Q: How does a nanobody grip a site where small hydrophobic side chains on a helix sit among charged groups, next to a partly polar loop? The target is a DUF4406 domain-containing protein from Actinomycetes.

Target sequence: MSRSSFYNSEGYPDPTAYMATRHLDHPLLTVLDKPVVYICSPYSGDIKTNVRLARSFSAVAVAKSTVPIAPHLVFPQFMDDEDPLDRELAMQMNHILLSRCDEIWVYQPRISAGMKQEITWAKDAGLPVRFFDIDFTEVTR

Starting nanobody: DVQLQASGGGSVQAGGSLRLSCVASQNIYSMYQMGWYRQVPGSQRERVALIARRVAIYAGSVEGRFTISRDNAKNSIYLQMNNLKPEDSAVYYCRAELRGIYWGQGTQVTVSS

Predicted structure:
């Protein structure tokens, strides 16, 4: 049995073919699954600094062999973070995405009200909660 | 175990430039994160720049003046320091993280008025 090909014949990633087959159950196929981790870090306030923070945290997650999901790097591209209705909808969408993740990774030096809500959701879902310091190094204990 | 060799320090007039280098004993592609810290006597070591993959983050005091980069083929990271100020004078340390935290020996940077 072979793994699903992530690359086409020219060596470029072909995520469409991979995504089409990832939900198929292959009991004889060993799949190297990386954890999908929800990146929990601030956004509001100093947006430029917080975006750089989220990008750095996500890059560290990649280096640690995970698949990071940072909704606050994505949803502001097409939703208005100044519109209270869009902010509430984005929190609902964050909750949905978090429910599909394997872990939540929390930037500990600054935990906003929105982040507290996300941590509560993760605990209620029984997801591992992991905390990271200002240098994106995991805080033990 | 990761060994780090930092170099490129020296003396320069304010407004000048220096380029620090840090060579790792292992493949840096696998490092979780690498970076530069600096310390003046009597103070805590402070973060200057960190890099993971293609993303860098900088201390506010150096942003716009310093650039961290990496060269996987040479197992090295660099710190290009432009428009240096006397307050940039410090011992600069290379840091790497891979299951543990590793430090290089320091390299002195001295910026005169």
């Amino acid at each position: 049995m072979s793994r699903s090909s992530f690359y086409n014949s020219e060596g470029y990633p072909d995520p469409t073919a991979y995504m089409a087959t990832r939900h198929l159950d292959h009991p004889l196929l060993t799949v190297l699954d990386k954890p999908v981790v929800y990146i929990c870090s601030p956004y509001s306030g100093d947006i430029k600094t917080n975006v750089r923070l989220a990008r750095s945290f996500s890059a560290v997650a990649v280096a640690k062999s995970t698949v990071p999901i940072a909704p606050h790097l994505v949803f502001p591209q097409f939703m208005d973070d100044e519109d209270p209705l869009d902010r509430e909808l984005a929190m609902q969408m964050n909750h949905i995405l978090l429910s599909r993740c394997d872990e939540i990774w929390v930037y500990q030096p600054r935990i906003s009200a929105g982040m507290k809500q996300e941590i509560t959701w993760a605990k209620d879902a029984g997801l591992p909660v992991r905390f990271f310091d200002i240098d994106f190094t995991e805080v033990t204990r | 175990d990761v060994q780090l060799q930092a170099s490129g320090g020296g003396s320069v007039q304010a407004g000048g430039s220096l380029r620090l280098s840090c060579v790792a004993s292992q493949n840096i592609y696998s490092m979780y994160q690498m970076g530069w810290y600096r310390q003046v006597p009597g103070s805590q070591r402070e973060r200057v720049a960190l890099i993971a993959r293609r993303v860098a983050i900088y201390a506010g005091s150096v942003e716009g003046r310093f650039t961290i980069s990496r060269d996987n083929a040479k197992n090295s990271i660099y710190l290009q320091m432009n428009n240096l100020k006397p307050e940039d004078s410090a011992v600069y340390y290379c840091r790497a993280e891979l299951r543990g935290i590793y430090w290089g020996q320091g390299t002195q940077v001295t910026v005169s008025s």

A: It has to cover nonpolar surface without burying charges that lack partners. Every gain, loss and neutral effect here is a computational estimate, as is every structure. Numbering runs sequentially along each chain and follows no antibody scheme.

Q: What does p.Leu50Pro do in the binder's CDR2?

A: It is predicted to weaken binding. Leu50 rests against target Asp135, while the proline variant has no reliable pose. Proline restricts the backbone and removes an amide hydrogen, which may distort this segment.

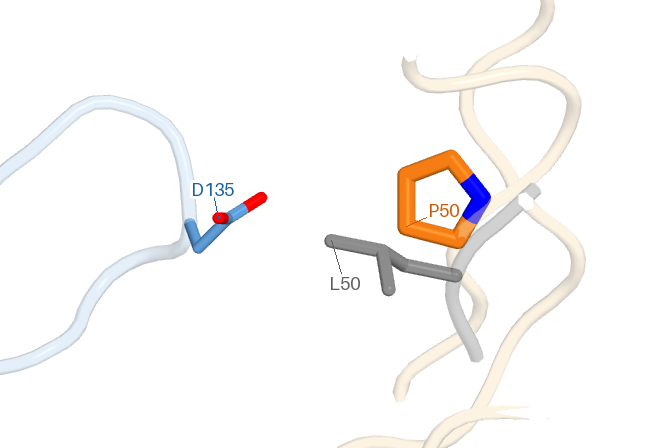
The change p.Leu50Pro beside target Asp135, with the old side chain gray, the new one orange and the target blue. Here and below, any dashes link polar atoms that lie close in one sampled model; the description keeps to bonds found in a majority of the models.

Q: And p.Ile57Asn, in the same loop?

A: That is predicted to be harmless, with no gain. Ile57 grazes target Leu53 and Ser56, and asparagine grazes only Ser56, so there was probably little to lose. The starting design remains the current lead.

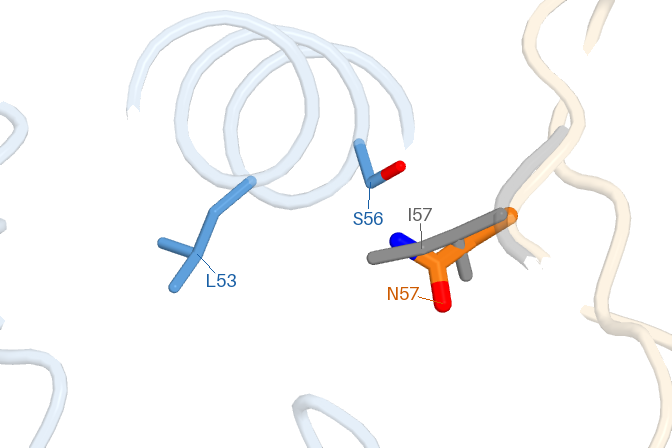
The change p.Ile57Asn with target Leu53 and Ser56.

Q: How does p.Leu50Arg fare?

A: It underperforms in silico. An arginine near target Asp135 might suggest a salt bridge, but leucine's contact gives way to an uncertain placement of the binder. A nearby opposite charge helps only if the geometry allows pairing.

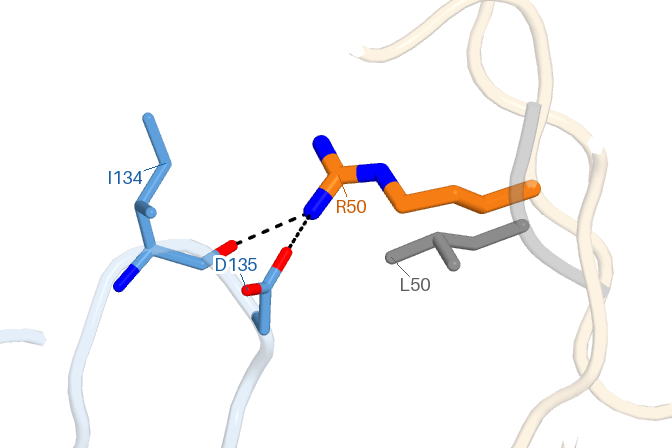
The change p.Leu50Arg with target Ile134 and Asp135.

Q: What about p.Leu50Lys?

A: This variant is also predicted to bind worse, and no dependable pose emerges. Leucine's place against target Asp135 may suit a compact nonpolar group better than a long charged one that is costly to strip of water.

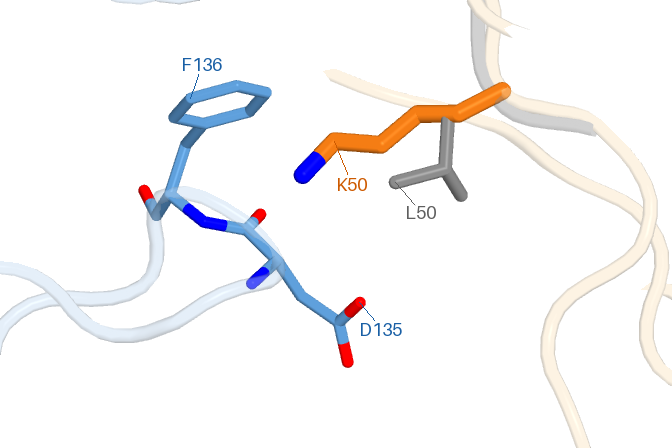
The p.Leu50Lys variant laid onto the earlier pose, with target Asp135 and Phe136.

Q: In CDR3, what follows from p.Arg95Ser?

A: The change is predicted to be harmful. Arg95 hydrogen-bonds to target Thr137, and serine is probably too short to reach, although the variant's placement is too uncertain to confirm that.

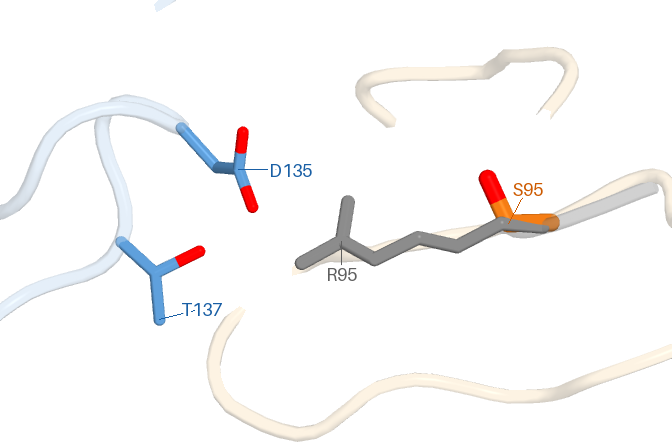
The p.Arg95Ser variant laid onto the earlier pose, with target Asp135 and Thr137.

Q: What happens in the round with p.Ile57His/p.Glu97Asp?

A: The pair is predicted to be neutral and is not kept. His57 settles against target Leu53, which isoleucine only brushed. In CDR3, the shorter Asp97 loses glutamate's salt bridge to target Lys64 and its hydrogen bond to Thr137. Elsewhere, binder Leu50 gains contact with target Phe136, and binder Arg95 forms a salt bridge with target Asp135. Gains and losses may cancel, but neither change is isolated.

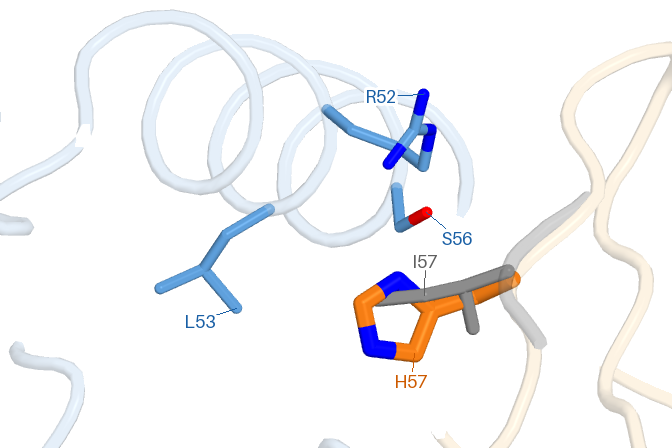
The change p.Ile57His with target Arg52, Leu53 and Ser56.

Q: What does p.Arg53Leu do in CDR2?

A: It is predicted to strengthen binding, and the variant becomes the current lead. Arginine lay against target Ala59, while leucine covers both Ala59 and Val62. Binder Leu50 also picks up target Phe136. This nonpolar stretch of helix plausibly prefers a hydrocarbon partner to a charged one.

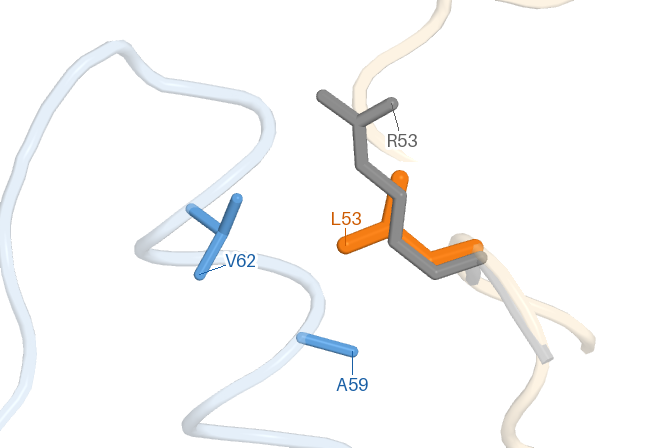
The change p.Arg53Leu with target Ala59 and Val62, the old binder laid onto the new pose.

Q: And p.Tyr32Arg, in CDR1?

A: That variant is predicted to bind far worse. Tyr32 lies against target Lys64, and with arginine there is no trustworthy pose. Swapping an aromatic ring for a positive charge beside lysine could both remove packing and add repulsion.

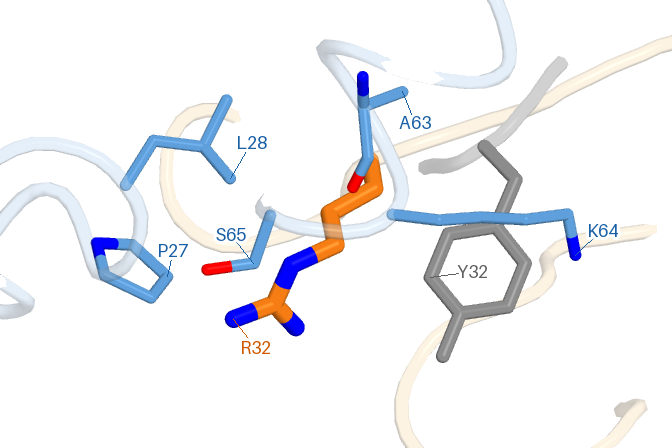
The change p.Tyr32Arg with target Pro27, Leu28, Ala63, Lys64 and Ser65.

Q: How does p.Asn27Gly/p.Leu53Ile compare with the current lead?

A: It underperforms by a wide margin in silico, and its placement is unresolved. Asn27, in CDR1, had no stable target contact, whereas binder Leu53 covered target Ala59 and Val62. Isoleucine branches closer to the backbone and might fit poorly, or glycine might loosen CDR1. This round cannot separate the two.

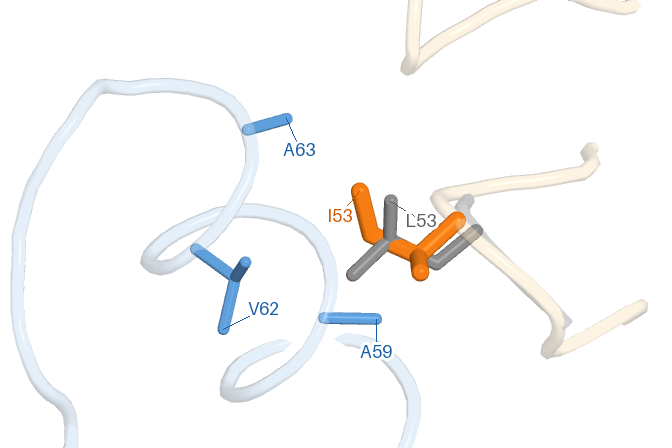
The change p.Leu53Ile with target Ala59, Val62 and Ala63.

Q: What about p.Ala52Leu in CDR2?

A: It is predicted to be very harmful. Alanine's methyl group sits against target Ala59 and Val60, and the leucine variant finds no convincing pose. There is probably too little room against the helix.

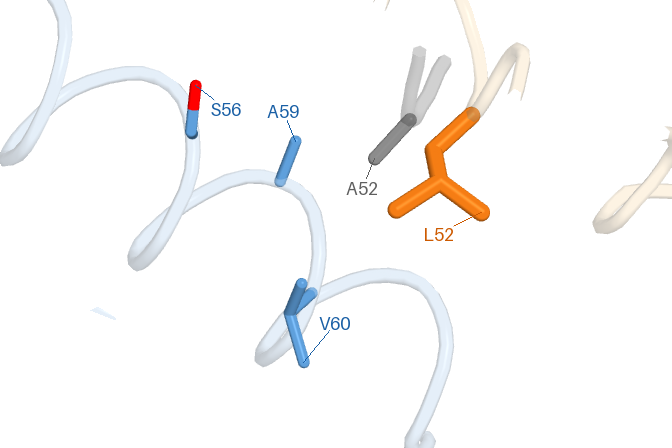
The change p.Ala52Leu with target Ser56, Ala59 and Val60.

Q: What comes of p.Gln33Ser in CDR1?

A: This change is predicted to be helpful and joins Leu53 in the current lead. Gln33 hydrogen-bonded to the backbone of target Asp135, while serine merely skims target Val60. The contacts do not explain the gain, though a smaller side chain might relieve crowding.

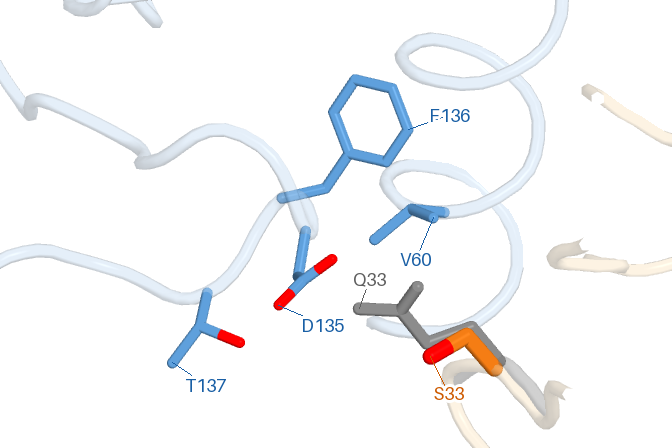
The change p.Gln33Ser with target Val60, Asp135, Phe136 and Thr137.

Q: And p.Ile57Leu?

A: It outperforms the current lead in silico and is carried forward. By this stage Ile57 rests on target Ser56. Leucine keeps that contact and adds target Arg52 and Phe136. Moving the branch outward apparently lets a side chain of the same size span helix and loop.

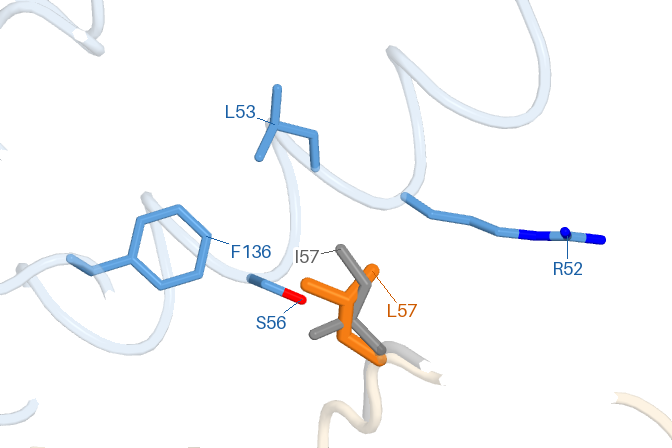
The change p.Ile57Leu with target Arg52, Leu53, Ser56 and Phe136.

Q: How does p.Ala52Met turn out?

A: It is predicted to weaken binding greatly. Alanine's fit against target Ala59 and Val60 again gives way to an uncertain pose. Flexible methionine fares like branched leucine, which suggests that size is the obstacle.

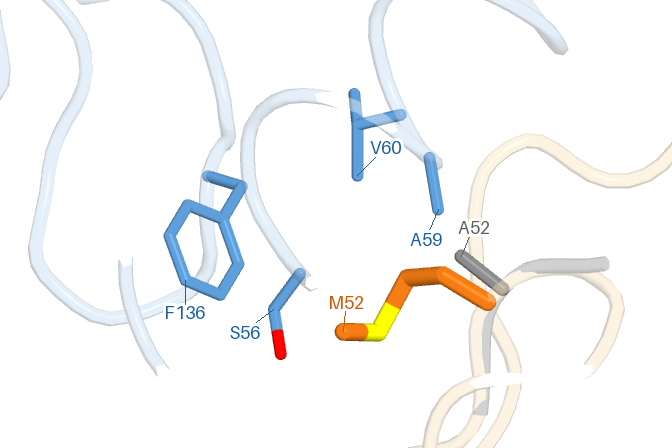
The change p.Ala52Met with target Ser56, Ala59, Val60 and Phe136.

Q: What is the effect of p.Tyr29Ser/p.Ala56Pro?

A: The variant is predicted to bind better and becomes the current lead. In CDR1, Tyr29 hydrogen-bonded to the backbone of target Asp25 and leaned on target His26 and Pro27, whereas serine makes no lasting contact. In CDR2, Pro56 only brushes target Ser56, as alanine did. These contacts leave the gain unexplained. Proline might stiffen the loop, but neither change can be credited alone.

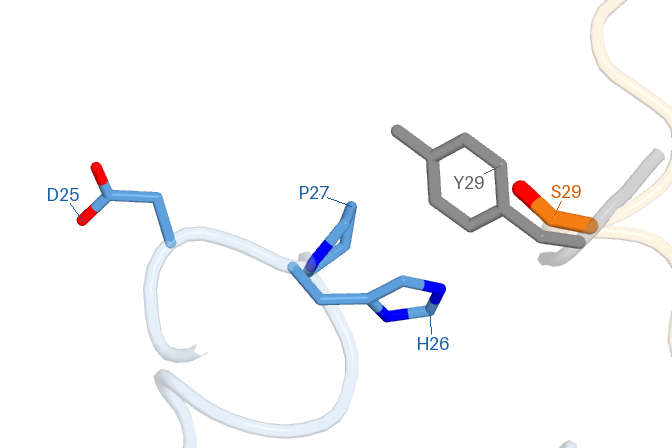
The change p.Tyr29Ser with target Asp25, His26 and Pro27.

Q: What does p.Leu50His do?

A: It is predicted to be strongly harmful and is not kept. Histidine still meets target Phe136, as leucine did, but binder Tyr32 loses its packing on target Lys64, and binder Arg95 its packing on target Asp135. The polar ring may shift how the binder sits.

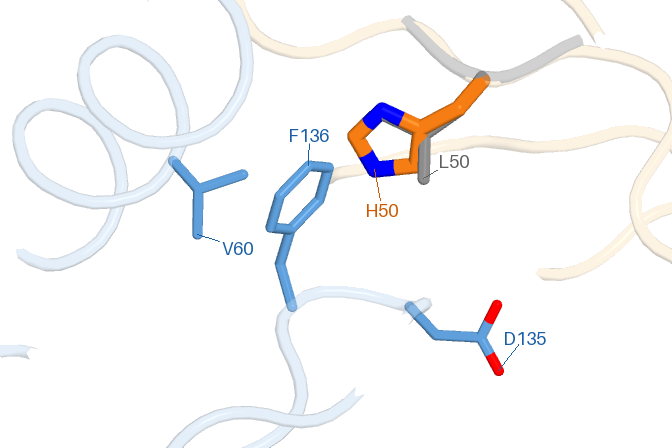
The change p.Leu50His with target Val60, Asp135 and Phe136.

Q: Which design comes out best overall?

A: The one carrying p.Tyr29Ser/p.Gln33Ser/p.Arg53Leu/p.Ala56Pro/p.Ile57Leu. It is predicted to bind far better than the start, with a confidently modelled interface.

Its sequence: DVQLQASGGGSVQAGGSLRLSCVASQNISSMYSMGWYRQVPGSQRERVALIALRVPLYAGSVEGRFTISRDNAKNSIYLQMNNLKPEDSAVYYCRAELRGIYWGQGTQVTVSS

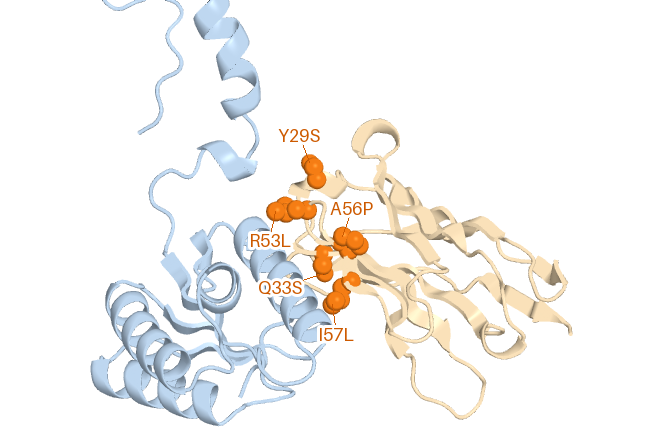
The whole final complex, with the target pale blue, the binder pale orange and side chains that differ from the start as orange spheres.

Q: So what does this target want from a binder?

A: The predictions favor a closely fitted, nonpolar CDR2. Binder Leu53 covers target Ala59, Val62 and Ala63, binder Val55 lies along the same helix, and binder Leu50 and Leu57 meet target Phe136. Small residues are preferred at binder positions 52 and 33, and tyrosine at 32 against target Lys64. Binder Ser29 and Pro56 are supported only as a pair.

Around that core, the model pairs polar groups. Framework Tyr37 and Arg47 engage target Asp135, and framework Glu63 pairs with target Arg52, though none of those three binder residues was varied. In CDR3, Arg95 and Glu97 hydrogen-bond to target Thr137, and Glu97 also forms a salt bridge with target Lys64.

On the binder, the predictions argue against bulk at 52, proline or basic side chains at 50, arginine at 32, and shortening Arg95 to serine.